# Side-chain substitutions in a minibinder against a mycobacterial cyclase

The target is an adenylate/guanylate cyclase domain-containing protein from Mycobacterium, possibly just one domain of it. The site is a stretch of strands, bordered by loops and the start of a helix.

Target sequence: LGGAITDITVLMADLHGFTAFTEATSPQQVVGMLNAYYGAIVPVILEAGGTVLPFAGDAVVAIWNAPVRQPDHAVRAARTGLALHAAVEQAAAGRDDWPRFRVGINTGPALVGNVGAQQVRNFTAIGDTMNLAARLEGLAEPGQVVIGPNTAVALGESARVRMLGWVDVKGKRDPVRVRVLDGLAQ

Starting binder, 66 residues: MKTTVKLSDKEGEQVIQYIEDNIGEKSPFLNSLIEQIRDNGNTLTLVPDELEFFLILREMVKKEFQ

No experimental measurements are used here; all structures and binding effects are computed predictions.

The binder presents three helices to a surface that includes the target's Ile5, Leu111, Val115 and Ile126, with Arg121, Asp128 and Lys170 supplying charges. Each mutant is built on the running best and compared with it. Substitutions always refer to the binder.

## G24M/E50I

Binder Gly24, in a loop, only grazes target Ala134, while Glu50 in helix 3 rests against Gly116. In this model, G24M/E50I appears to leave the binder worse at binding the target.

Met24 reaches Phe55 and Ile126, and Ile50 meets Val115. Elsewhere, binder Phe29 gains Thr124, but Leu30 loses it and Phe53 loses Ile126. The added hydrophobic bulk may simply displace existing packing.

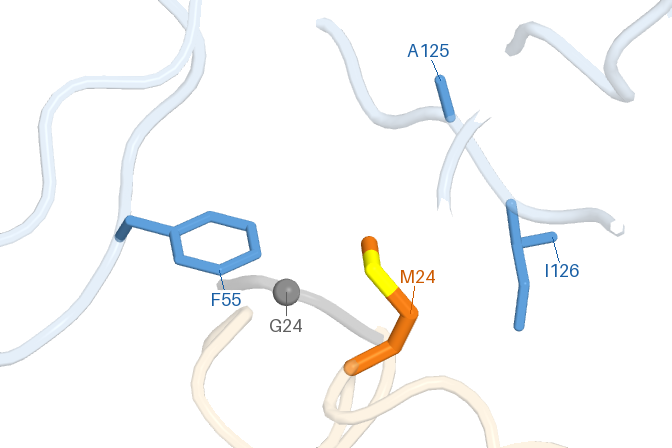
G24M near target Phe55 and Ile126, with the old binder overlaid on the new pose, the old side chain gray, the new one orange and target residues blue. Only one of the repeated predictions is pictured each time, with dashes for its possible hydrogen bonds; some don't hold up in repeat predictions, and the text doesn't count them.

## L30V

Leu30, in binder helix 2, sits against target Thr124 and Ile126. L30V is predicted to weaken binding.

Valine hardly reaches either partner, and new contacts from binder residues 22, 23 and 25 do not compensate. Since this is a lone substitution, the inference is fairly direct: leucine's extra length probably fills space that valine leaves empty.

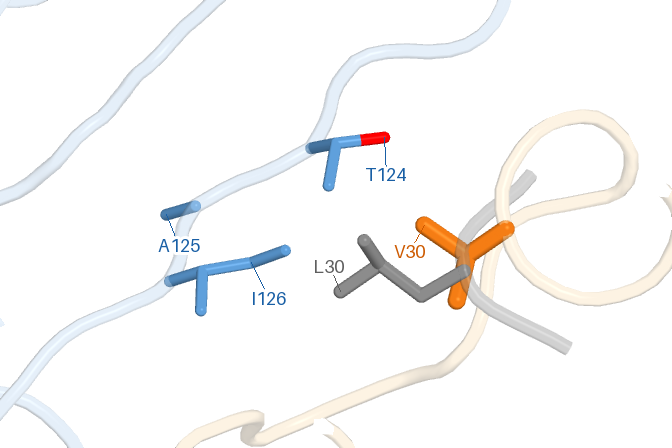
L30V beside target Thr124, Ala125 and Ile126.

## F53I/L57D

Both positions are in binder helix 3. Phe53 spreads across target Gly3, Leu111, Val112, Gly113, Val115, Thr124 and Ile126, and Leu57 also touches Ile126. F53I/L57D yields what is expected to be a much looser binder.

No reliable bound arrangement emerges. Glycines leave room for a flat ring that isoleucine may fill poorly, and aspartate would put a charge against a hydrocarbon side chain. Either could be responsible.

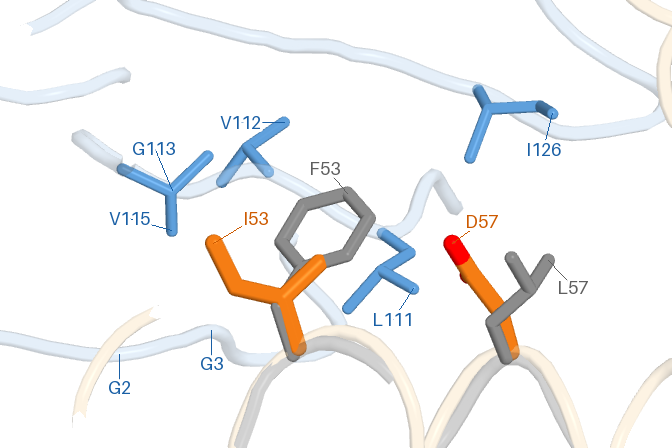
F53I/L57D overlaid on the earlier design's pose, near target Gly3, Leu111, Gly113, Val115 and Ile126.

## F29K/F53K

Binder Phe29, in helix 2, contacts target Val115, adjoining the patch under Phe53. The predicted effect of F29K/F53K on binding is roughly neutral, and the running best stays.

The binder, however, sits differently. Lys29 has no steady partner, while Lys53 hydrogen-bonds to the target backbone at Pro54 and from Ala56 through Ala59. This looks like an alternative binding mode, so it does not show that lysine suits the original patch.

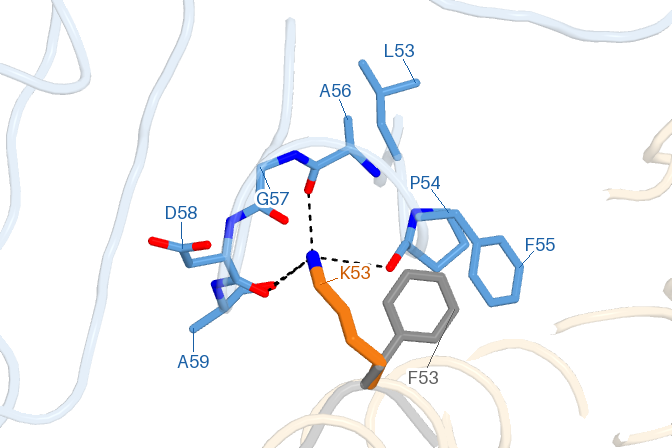
F53K near target Pro54 and Ala56 through Ala59, with the old binder overlaid on the new pose.

## S27A/E64Y

Ser27, in a binder loop, touches and hydrogen-bonds to target Thr124. Glu64, in helix 3, lies close to the similarly charged Asp128. Carrying S27A/E64Y, the binder is predicted to attach more firmly, and this becomes the running best.

Ala27 merely brushes Pro54, and Tyr64 brushes Lys170. With so little new contact, relief of charge repulsion is a plausible explanation, although neither substitution is tested alone.

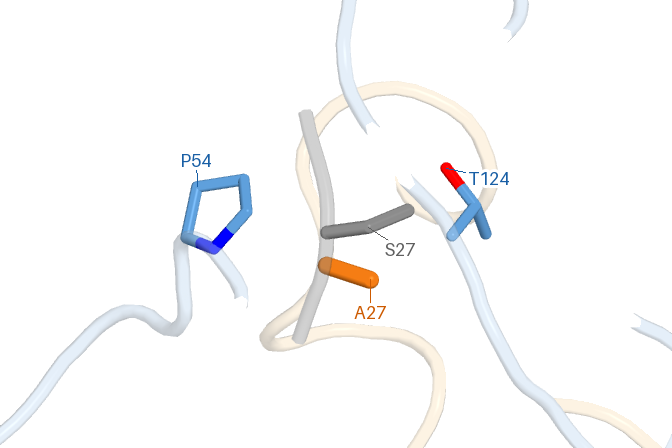
S27A with target Pro54 and Thr124.

## N22P/D49E

Asn22, in binder helix 1, lies against target Ile126 and Gly127, and Asp49 in helix 3 forms a salt bridge with Arg121. After N22P/D49E, the binder shows a computed loss in affinity.

Glu49 keeps the salt bridge, whereas Pro22 trades the old contacts for Asn131. Proline lacks a backbone NH and may disturb the helix, but the longer acid could also contribute.

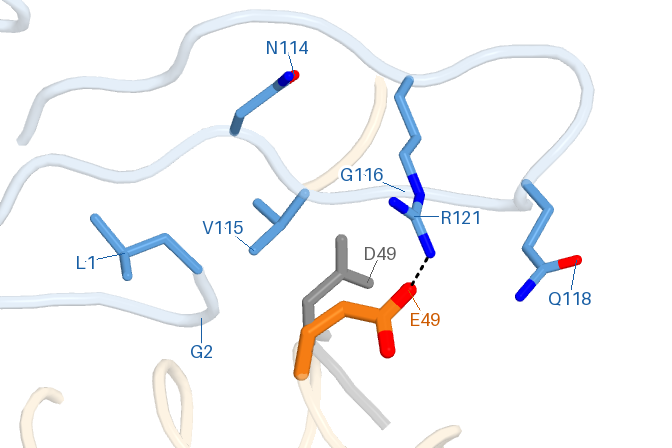
D49E near target Gly2, Gly116 and Arg121.

## P28D/E52D

Binder Pro28, at the start of helix 2, touches target Pro54 and Asn122. Glu52, in helix 3, rests on Gly2. In this model, P28D/E52D appears to leave the binder far worse at binding.

The prediction gives no trustworthy placement. Possibly aspartate is a poor substitute for proline's nonpolar ring, or it is too short at position 52 to reach the target's N-terminal loop.

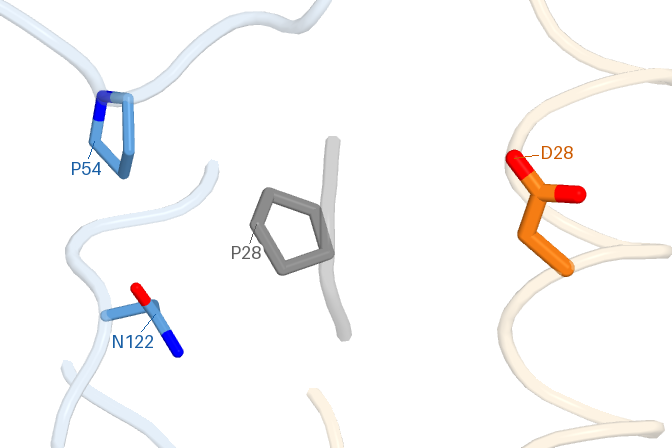
P28D overlaid on the earlier design's pose, beside target Pro54 and Asn122.

## F29A/L57N

These substitutions replace the binder's Phe29, which meets target Val115, and Leu57, which meets Ile126. F29A/L57N is predicted to weaken binding sharply.

The binder's position is again uncertain, and I would suspect lost hydrophobic coverage. Both polar replacements of Leu57 accompany large losses, though each comes with the removal of a phenylalanine.

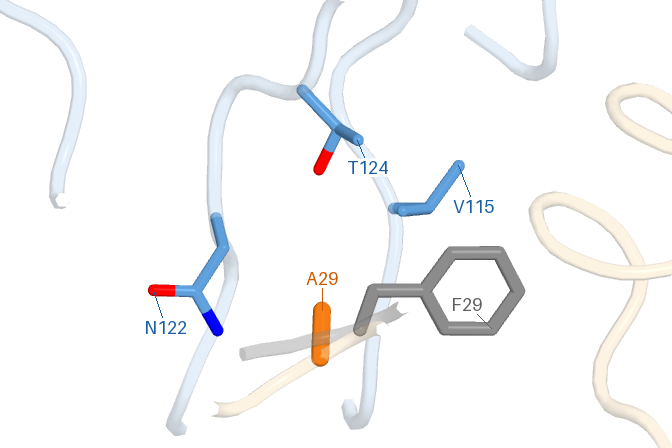
F29A overlaid on the earlier design's pose, near target Val115, Asn122 and Thr124.

## I19T/E52R

Ile19, in binder helix 1, leans on target Ile126, and Glu52 contacts Gly2. I19T/E52R yields a much looser binder in the prediction.

There is no dependable complex to inspect. Threonine makes a hydrophobic contact smaller and more polar, while arginine reverses the charge at 52. Since aspartate there also accompanies a loss, glutamate's length and charge may both matter.

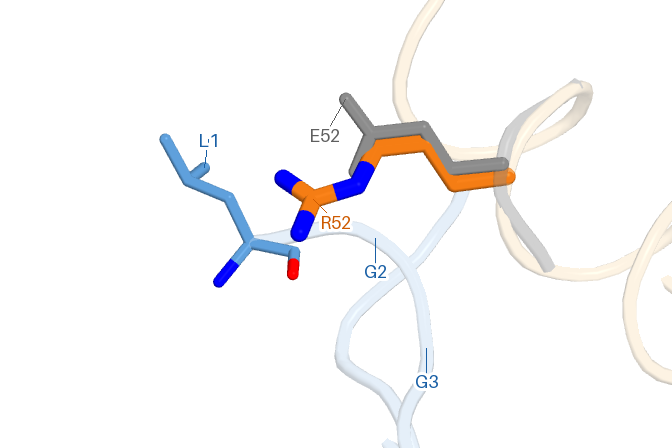
E52R overlaid on the earlier design's pose, beside target Leu1, Gly2 and Gly3.

## I19V/I56H

Binder Ile19 touches target Ile126, while Ile56 in helix 3 covers Gly3, Ile5 and Leu111. The computed effect of I19V/I56H on binding is strongly unfavorable.

Val19 scarcely reaches Ile126, and His56 keeps Gly3 and Leu111 but loses Ile5. Binder Asp49 picks up Gly2. The likely problem is thinner nonpolar packing in two places at once.

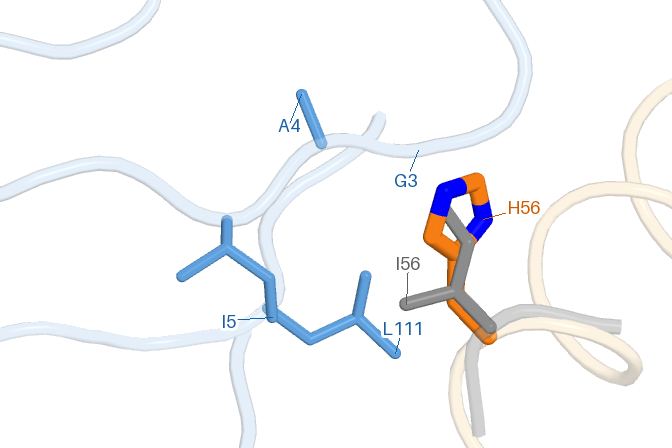
I56H with target Gly3, Ile5 and Leu111.

## N22M

Binder Asn22 sits against target Ile126 and Gly127, where strand gives way to helix. Carrying N22M, the binder is expected to attach more firmly. It becomes the running best, retaining S27A/E64Y.

Met22 keeps both contacts and extends to Asp128 and Asn131, although binder Ile23 loses Met12 and Phe55. Here a single substitution earns the credit. Methionine is long, flexible and comfortable in helices, so it probably covers this edge better than asparagine or proline.

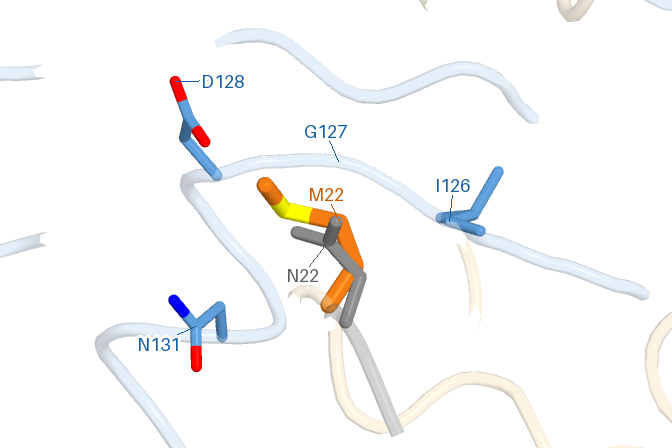
N22M alongside target Ile126, Gly127, Asp128 and Asn131.

## D49N/M60Y

In binder helix 3, Asp49 touches target Gly2 and pairs with Arg121, while Met60 contacts Ile5 and Leu111. After D49N/M60Y, the binder shows a predicted loss in affinity.

Neutral Asn49 keeps Gly2 but gives up the salt bridge. Tyr60 retains only Ile5, with binder Leu57 now touching Leu111. The missing charge, the stiffer ring or both could account for the loss.

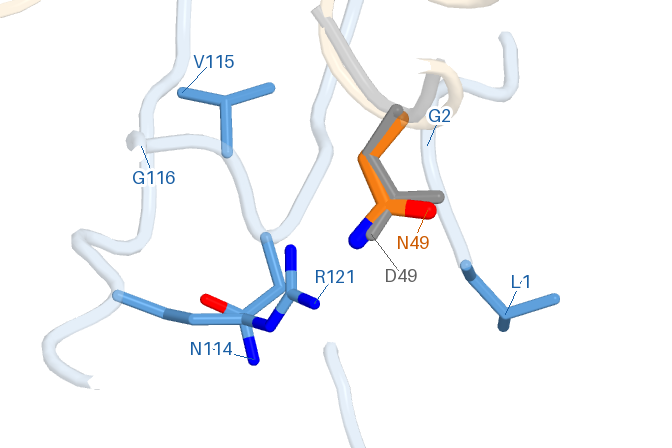
D49N near target Gly2 and Arg121.

## Y18R/I56V

Tyr18, in binder helix 1, lies against target Ile126, and Ile56 touches Gly3, Ile5 and Leu111. In this model, Y18R/I56V appears to make binding much worse.

Arg18 forms a salt bridge with Asp128 but leaves Ile126, and Val56 loses Gly3. Binder Asp21, Met22 and Leu57 also lose packing against Lys170, Asp128 and Ile126, respectively. A new ion pair apparently cannot repay that much lost packing.

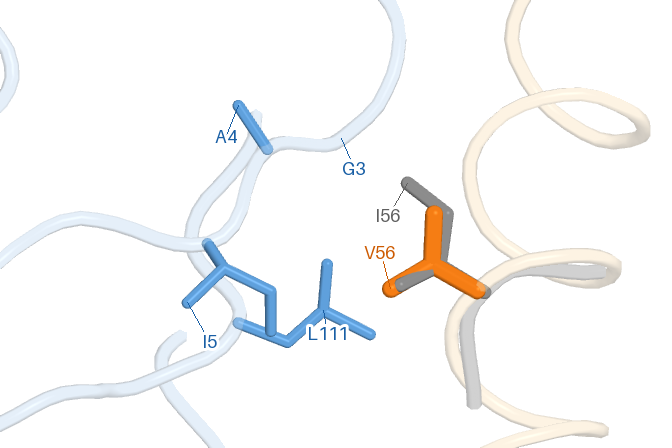
I56V with target Gly3, Ile5 and Leu111.

## D49Y/E50G

Binder Asp49 contacts target Gly2 and bridges to Arg121, and its neighbor Glu50 rests on Gly116. D49Y/E50G is predicted to weaken binding substantially.

Tyr49 lies against Asn114, Gly116 and Arg121 but cannot form the salt bridge, and Gly50 makes only faint contact with Gly116. Glycine may also destabilize helix 3, which carries much of the interface.

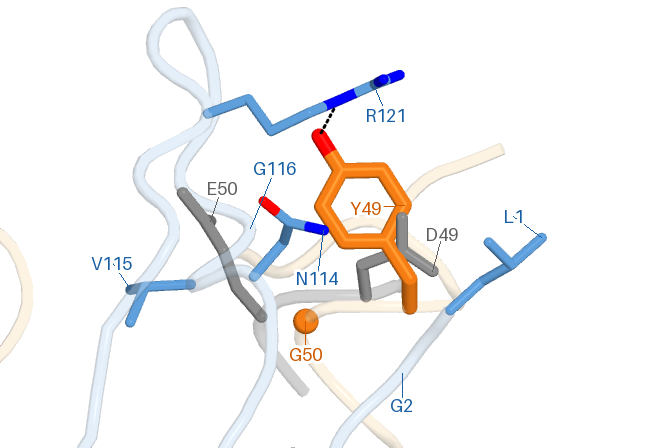
D49Y/E50G near target Asn114, Gly116 and Arg121.

## I23G/F29Y

Ile23, in a binder loop, only skims target Phe55, Asn131 and Ala134, while Phe29 contacts Val115. I23G/F29Y yields a binder predicted to be tighter, and it becomes the running best.

Tyr29 keeps Val115 and adds Gly116. Gly23 just brushes Phe55, and binder Phe53 loses Ile126. The extended ring may help, or glycine may let the loop settle more comfortably; the pair does not separate these explanations.

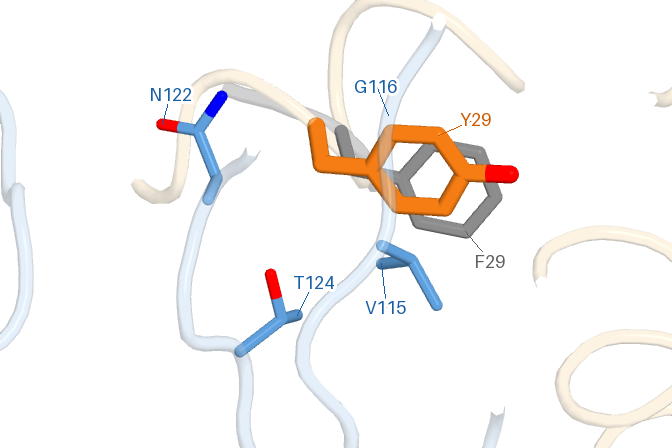
F29Y near target Val115, Gly116, Asn122 and Thr124.

## What this target wants from a binder

The best design overall carries N22M/I23G/S27A/F29Y/E64Y. Its interface is confidently modelled, and it is predicted to bind far better than the start.

Final sequence: MKTTVKLSDKEGEQVIQYIEDMGGEKAPYLNSLIEQIRDNGNTLTLVPDELEFFLILREMVKKYFQ

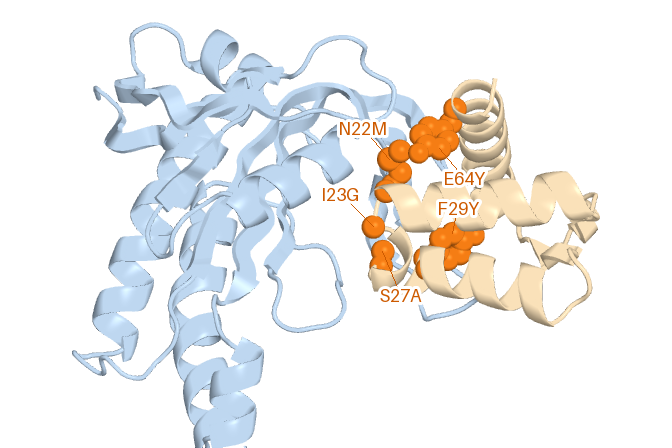
The whole final complex, with the target pale blue, the binder pale orange and side chains that differ from the start shown as orange spheres.

The predictions favor well-fitted hydrophobic coverage of the target's strands. Binder Tyr18, Ile19, Met22, Leu30 and Leu57 surround target Ile126. Phe53 lies over the patch around Gly113, Ile56 and Met60 cover Ile5 and Leu111, and an aromatic at 29 meets Val115. The cleanest evidence supports methionine at 22 and leucine over valine at 30, since everything else comes from paired substitutions.

Around that core, the predictions favor keeping binder Asp49 opposite Arg121, with Glu50 and Glu52 hydrogen-bonding to the backbone of Ala117 and Gly2. Binder Asp21 also pairs with Lys170, though it is never varied. In the binder's loop region, Pro28 meets Pro54, Lys26 makes a backbone hydrogen bond with Ala56, and small residues suit 23 and 27.

In this pose, the predictions argue against shortening the core side chains or making them polar, trading packing for a salt bridge, and putting proline at 22 or glycine at 50. An acid at 64, facing target Asp128, is probably also best avoided.